The target is a transglutaminase-like cysteine peptidase from Emcibacteraceae.

Target sequence: MNGKLLKTILVVCLYTIMTPLNSHGKPSLFGSTENEYSDLSAFKQWNDLRARHTKEESYRKSSFKRVNKHNCRMSKKFRCVSDEWTVLINELRNKPVQEQLDGVNKFFNDITYVSDEKNWKEEDYWATPDQFLNNAGDCEDFAIAKYFSLKELGFSANDLRIVVLQDQKQNLPHAVLAVYHNGKVWILDNQIQKVIPDDRIVHYNPLYSINENAWWLHKKS

Starting minibinder: MSREEKIEAFREARERFKRSNSKNPKKRRRALYEVFEALSELDEDDLEEVESELLDFLREFLRPQ

In silico complex, binder last:
Amino acid sequence: MNGKLLKTILVVCLYTIMTPLNSHGKPSLFGSTENEYSDLSAFKQWNDLRARHTKEESYRKSSFKRVNKHNCRMSKKFRCVSDEWTVLINELRNKPVQEQLDGVNKFFNDITYVSDEKNWKEEDYWATPDQFLNNAGDCEDFAIAKYFSLKELGFSANDLRIVVLQDQKQNLPHAVLAVYHNGKVWILDNQIQKVIPDDRIVHYNPLYSINENAWWLHKKS
Amino acid sequence: MSREEKIEAFREARERFKRSNSKNPKKRRRALYEVFEALSELDEDDLEEVESELLDFLREFLRPQ
Repeated sequence: MNGKLLKTILVVCLYTIMTPLNSHGKPSLFGSTENEYSDLSAFKQWNDLRARHTKEESYRKSSFKRVNKHNCRMSKKFRCVSDEWTVLINELRNKPVQEQLDGVNKFFNDITYVSDEKNWKEEDYWATPDQFLNNAGDCEDFAIAKYFSLKELGFSANDLRIVVLQDQKQNLPHAVLAVYHNGKVWILDNQIQKVIPDDRIVHYNPLYSINENAWWLHKKS
Repeated sequence: MSREEKIEAFREARERFKRSNSKNPKKRRRALYEVFEALSELDEDDLEEVESELLDFLREFLRPQ
């Protein structure tokens, strides 16, 4: 083996050692150590939510051809938030990724402010995007709605995670959407309106994360 | 803390979560956080030791109402 080939191999190895990545070549979420598990069967709320969402997607697609504009226009107390969501997706479909992230984050963060705060279910229930749009919700519901919005925009589940974490400033649990793009992890959050990388958010300590393919236990580094 | 004390902290946090009232979602969320916080202090060997207990906890955490 000649000296050029050996030198090239050494340079690649040193570079890899200096840029730590998780087992899938992605940045570590909030700088944490991750244990990956592929068995999602214990996450019944997540699995039930995904099944309900699939049914609602099928209904929406067939109902879109049969949407009664009269009912929607004549109900001045009730907005047709499903139609607004569909418009958002169509407007964002051909935009750059950063505009897609910003648009999705803003749309859902504004919904809670506009949708009069009602008694939400006190149990730990994971709402579908349609349920969230009609009833408001808590931090997991924002992350879930954003997750499926980006899926509709063509993001791979492999690049998306719902992250359950501790907000160390408020000493309360919180949830956000993490989006892996261009070697960074972008955070869609209802508490931080701007979409910023995870390494800019030093007070979030991740506990677990989940997508359609796996879940992860997070440990302090 | 010793290894045994960290594992016991996880088991105690899990028992507190089991006793949490589902009608008080803020208290139940805090109890849940305490379980994951205790898990985050365990190393890989400790996690392997409690793996079956962790899986049982996850089933209880996601139990339908």

All structures and effects on binding described here were computed, and none was tested by experiment.

The first mutant, p.Leu58Lys, replaced a leucine in the binder's third helix that lay against the target's Phe43 and Trp215. The predicted verdict was detrimental, and the starting design remained the parent sequence. The mutant could not be placed reliably on the target, probably because a charged amine is costly to bury among aromatic rings.

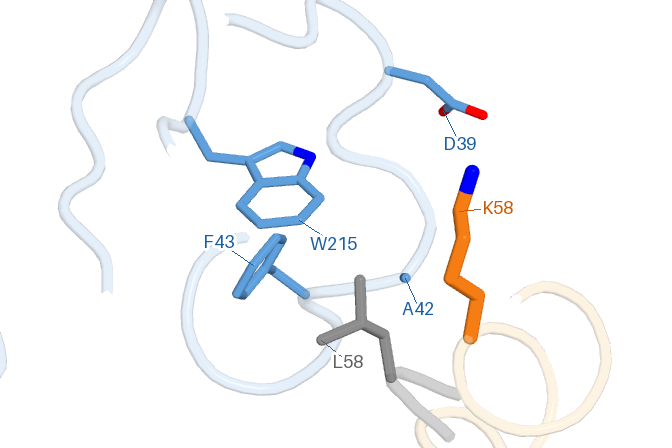
The p.Leu58Lys site with target Asp39, Ala42, Phe43 and Trp215; in close-ups the old side chain is gray, the new one orange and the target's residues blue. These views use one predicted model apiece and draw its polar contacts as dashes; the discussion ignores those that don't recur across predictions.

The swap p.Leu58Met changed the same leucine beside target Phe43 and Trp215. Carrying it, the binder was predicted to bind better, and this became the parent sequence. Met58 kept both aromatic partners and also reached target Ala42, while binder Ser40 and Glu41 gained contacts with target Lys220. Methionine is long and flexible like lysine but uncharged, which likely let it settle into this nonpolar patch.

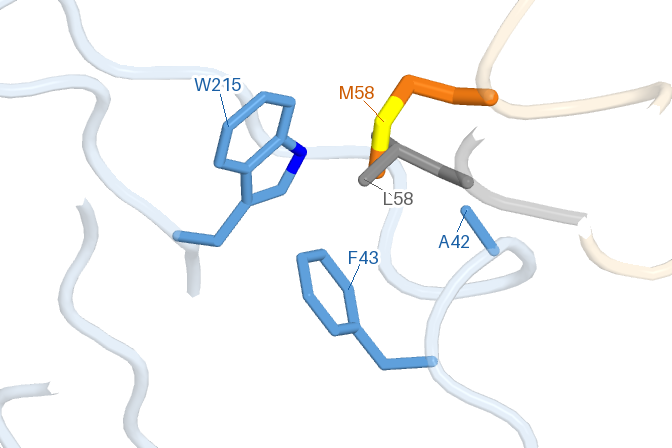
The p.Leu58Met site with target Ala42, Phe43 and Trp215.

In p.Leu42His+p.Leu55Tyr, one swap changed a loop leucine that grazed target Lys219, and the other a third-helix leucine resting on target Tyr37. The variant was predicted to bind the target far worse and was dropped. No dependable binding mode emerged. Either new ring might have fitted poorly, but this mutant alone could not separate their effects.

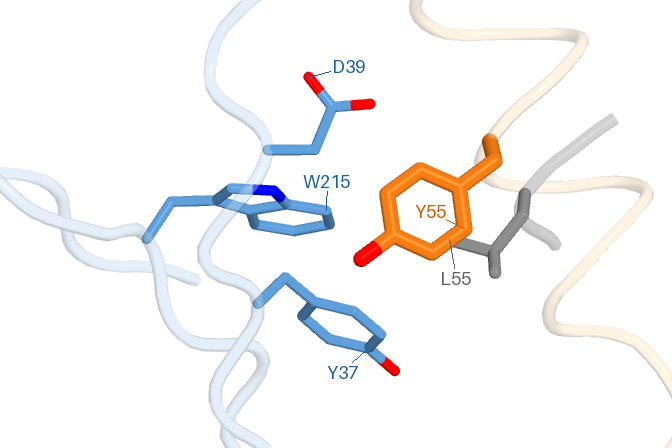
The p.Leu55Tyr site with target Tyr37, Asp39 and Trp215.

The swap p.Glu41Trp removed a second-helix glutamate that lay along target Lys220 and formed a salt bridge with it. The modeling judged it detrimental. Trp41 found no lasting partner, and binder Glu51 lost its hydrogen bond to target Tyr37. A large neutral ring apparently offered nothing to replace the charge pair.

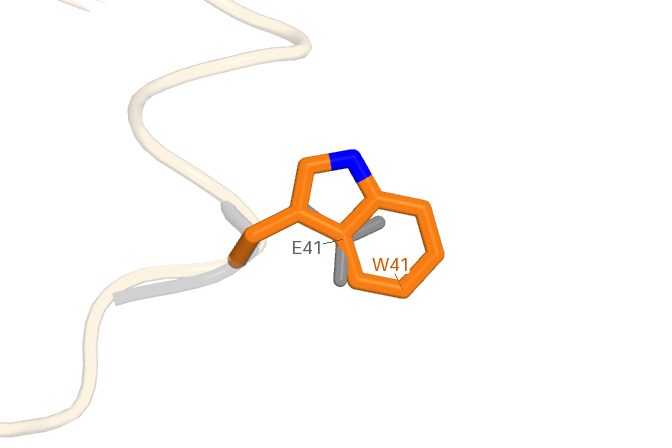
The p.Glu41Trp site, with the old binder laid onto the new pose and no target residue near enough to draw.

Next, p.Glu44Lys reversed the charge of a third-helix residue that hydrogen-bonded to target Asn35 and formed a salt bridge with target Lys219. With this swap, the binder was expected to bind worse than the parent sequence. Lys44 made no consistent contact, and the links from binder Glu41 to target Lys220 and binder Glu51 to target Tyr37 also vanished. Losing the acid was a likely cause, perhaps compounded by repulsion from Lys219.

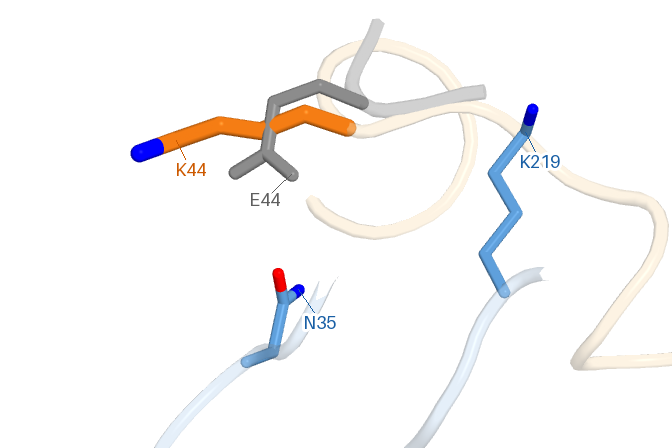
The p.Glu44Lys site with target Asn35 and Lys219.

The mutant p.Phe36Tyr added a hydroxyl to a second-helix ring nestled against target Leu207, Tyr208 and Leu217. It was predicted to bind the target far worse. Its position on the target became uncertain, suggesting that this hydrophobic site had no room or hydrogen-bond partner for the extra polar group.

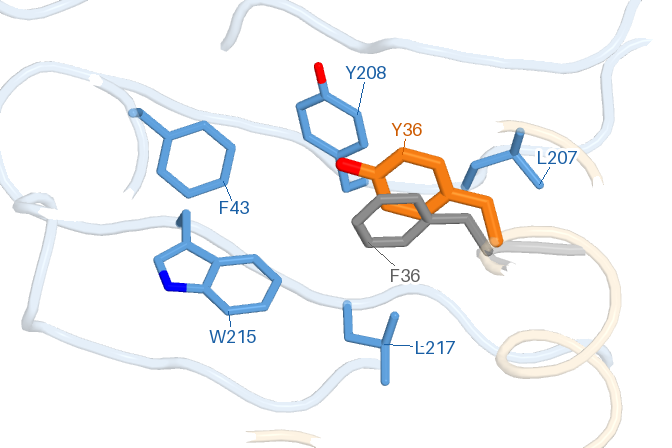
The p.Phe36Tyr variant laid onto the earlier design's pose, with target Phe43, Leu207, Tyr208, Trp215 and Leu217.

Two second-helix residues changed in p.Arg30Gln+p.Ser40Pro. Arg30 had brushed target Gln166, and Ser40 had shared a backbone hydrogen bond with target Lys220. The computed verdict was strongly detrimental, and no convincing complex formed. Proline lacks a backbone amide hydrogen and tends to distort helices, making it a plausible cause, although neither swap was tried alone.

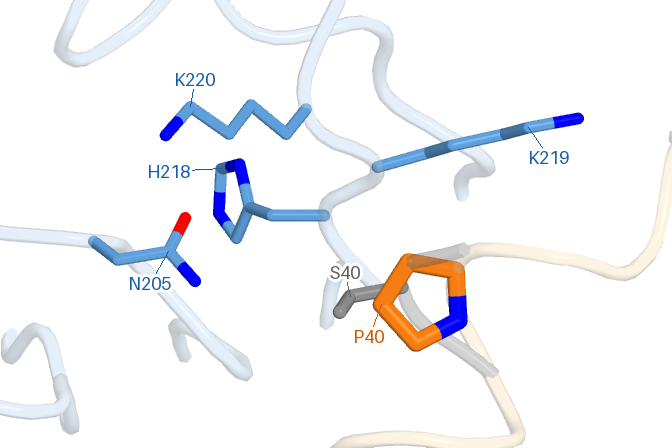
The p.Ser40Pro site with target Asn205, His218, Lys219 and Lys220.

The swap p.Glu44Met put a neutral side chain in place of the glutamate paired with target Asn35 and Lys219. Carrying it, the binder was predicted to bind worse than the parent sequence. Met44 only skimmed those residues, and binder Leu62 lost contact with target Ala42. Since both a positive and a neutral replacement fell short, the carboxylate itself seemed to matter.

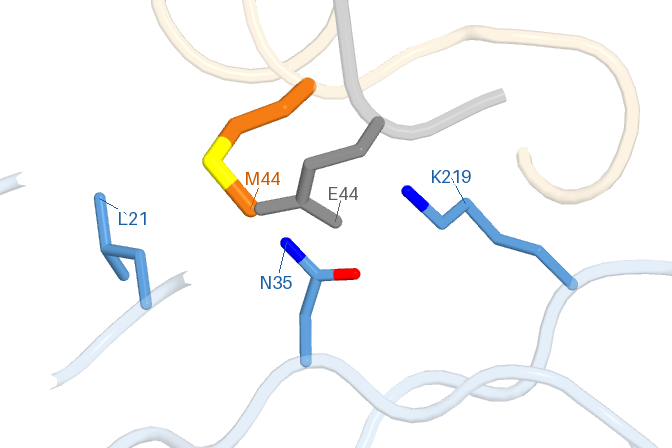
The p.Glu44Met site with target Leu21, Asn35 and Lys219.

In p.Leu55Ile, the binder leucine resting on target Tyr37 gave way to its isomer. The variant was expected to bind the target worse, and its placement was unreliable. Isoleucine is similarly hydrophobic but branches closer to the backbone, so this position probably depended on shape, as the earlier tyrosine-containing mutant had also hinted.

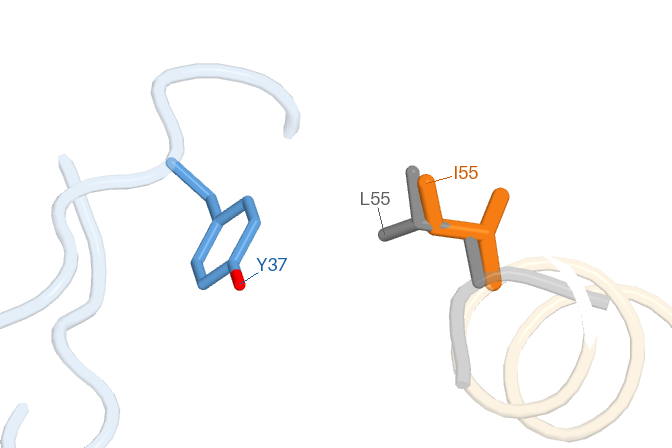
The p.Leu55Ile site with target Tyr37.

The swap p.Leu42His was then made alone, at the loop position that grazed target Lys219. The prediction was that it was detrimental. His42 still made only glancing contact. Binder Tyr33 traded target Val164 for Gln166, and binder Glu37 gained a hydrogen bond to Gln166, but binder Glu44 lost its bond to target Asn35. These scattered changes gave no clear explanation. The setback was smaller than with p.Leu42His+p.Leu55Tyr, implying that Tyr55 had added harm there.

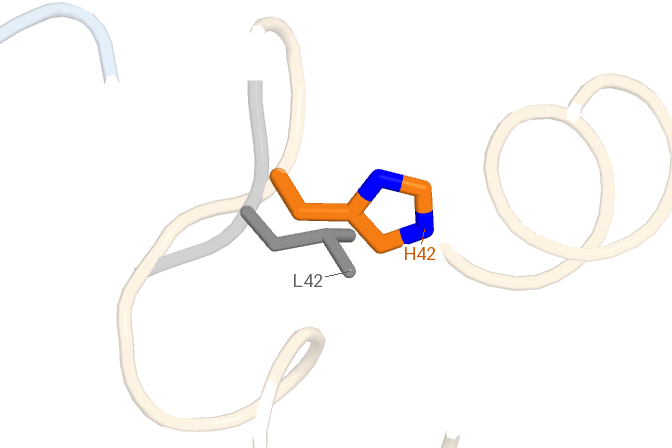
The p.Leu42His site, with no target residue near enough to draw.

The mutant p.Tyr33Arg+p.Leu47Ser altered two helices. Tyr33, in the second, had lain against target Val164 and Pro173, while Leu47, in the third, had touched target Asn35, Leu217 and Lys219. Carrying both swaps, the binder was predicted to bind far worse than the parent sequence. It had no trustworthy docked position. Making two packing residues more polar probably cost hydrophobic contact, though each swap's share was unknown.

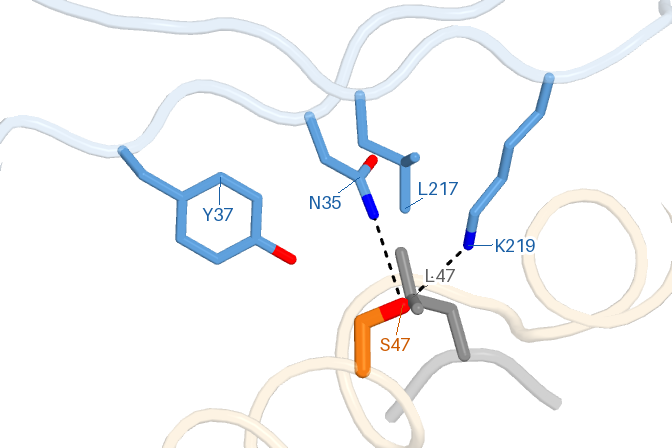
The p.Leu47Ser site with target Asn35, Tyr37, Leu217 and Lys219.

In p.Lys26Arg+p.Tyr33Phe, a second-helix lysine with no regular partner became arginine, and the ring against target Val164 and Pro173 lost its hydroxyl. The variant was predicted to bind the target better and became the parent sequence. Arg26 formed a salt bridge with target Glu123. Phe33 kept the old contacts and added target Leu165, Gln166 and Leu207, while binder Phe36 reached target Trp215. The new charge pair, the less polar ring, or both could have been responsible.

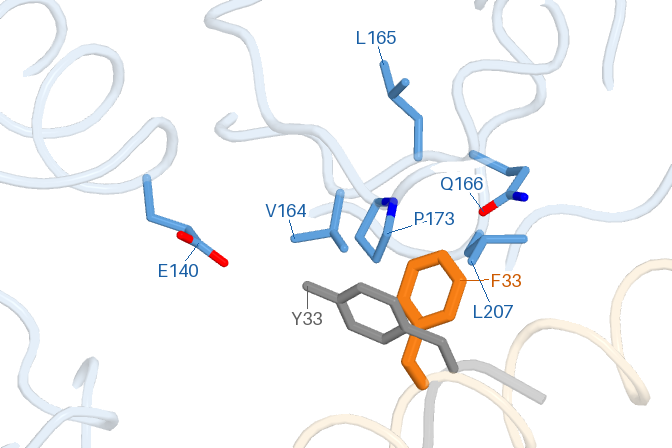
The p.Tyr33Phe site with target Glu140, Val164, Leu165, Gln166, Pro173 and Leu207.

The swap p.Pro25Lys replaced a second-helix proline that had no persistent contact with the target. Its modeled effect was detrimental. Lys25 found no partner either, so contacts did not explain the result. The rigid proline may have helped shape the start of the helix.

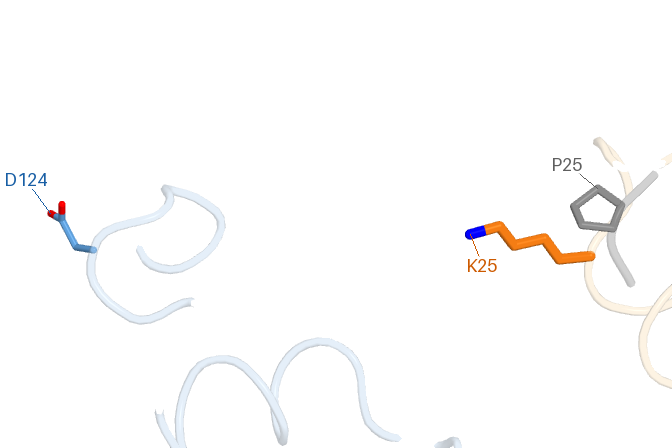
The p.Pro25Lys site with target Asp124.

The swap p.Arg29Asp reversed the charge of a second-helix arginine that formed a salt bridge with target Asp138. Carrying it, the binder was predicted to bind far better, and this became the parent sequence. The binder shifted on the target, bringing Asp29 against target Pro173. Binder Arg26 now touched target Leu172 and hydrogen-bonded to the backbone of Gln170, and binder Phe33 reached target Asn171. Three binder contacts were lost elsewhere: Phe33 with Leu165, Phe36 with Trp215, and the Ser40 backbone bond with Lys220. The long arginine and its salt bridge may have held the helix in a less favorable position, so a modeled charge pair was not necessarily worth keeping.

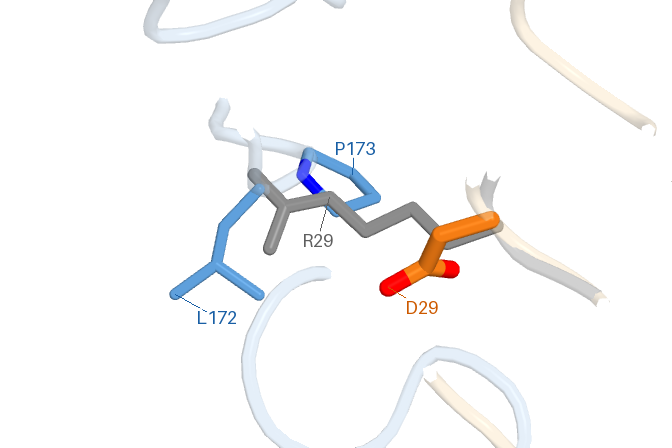
The p.Arg29Asp site with target Leu172 and Pro173, the old binder laid onto the new pose.

The mutant p.Arg30Met changed the neighboring arginine, which by then had no stable contact with the target. It was predicted to bind about as well and was not kept. Met30 lightly touched target Asn171, while binder Arg26 lost contact with target Leu172. Position 30 appeared to contribute little in this pose.

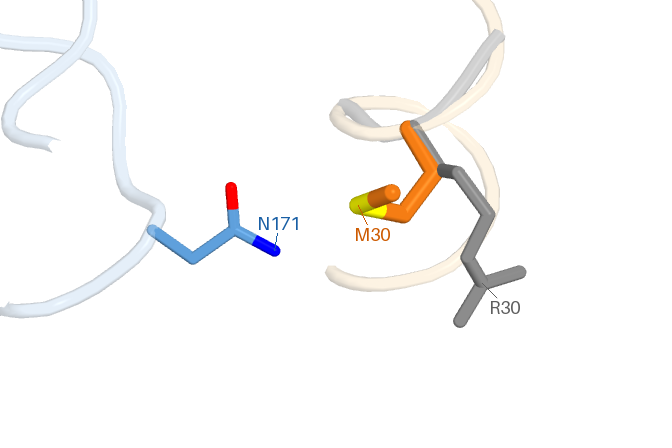
The p.Arg30Met site with target Asn171.

The best design overall was p.Lys26Arg+p.Arg29Asp+p.Tyr33Phe+p.Leu58Met. It had a confidently modeled interface and was predicted to bind far better than the starting design.

Final sequence: MSREEKIEAFREARERFKRSNSKNPRKRDRALFEVFEALSELDEDDLEEVESELLDFMREFLRPQ

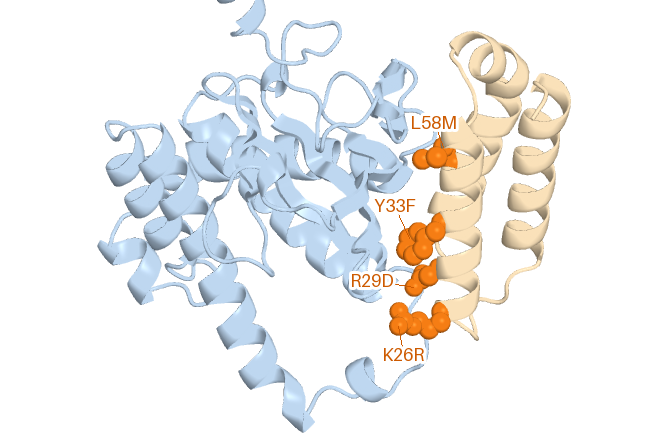
The final complex, with the target pale blue, the binder pale orange and the side chains that differ from the start as orange spheres.

For this target, the predictions favored hydrophobic side chains of the right shape on the binder's second and third helices. Phe33 covered the target's Leu172, Pro173 and Leu207, and Phe36 met Leu207, Tyr208 and Leu217. Leu39 and Leu47 also lay against target Leu217. Leu54, Leu55, Met58, Phe61 and Leu62 spread over the target's aromatic Tyr37, Phe43, Tyr208 and Trp215, with methionine preferred at 58.

Around that core, the models favored a short aspartate at binder position 29, with Arg26 bonding to the backbone of target Gln170 and Asn171. They also favored keeping binder Pro25, Leu42, Glu41 and Glu44, although the two glutamates were tested before the pose shifted and their salt bridges were not among the final contacts. The changes to avoid, by these predictions, were a hydroxyl at 36, a lysine at 58 and isoleucine at 55. Proline at 40, tyrosine at 55, arginine at 33 and serine at 47 were also suspect, but each was tried only alongside another swap.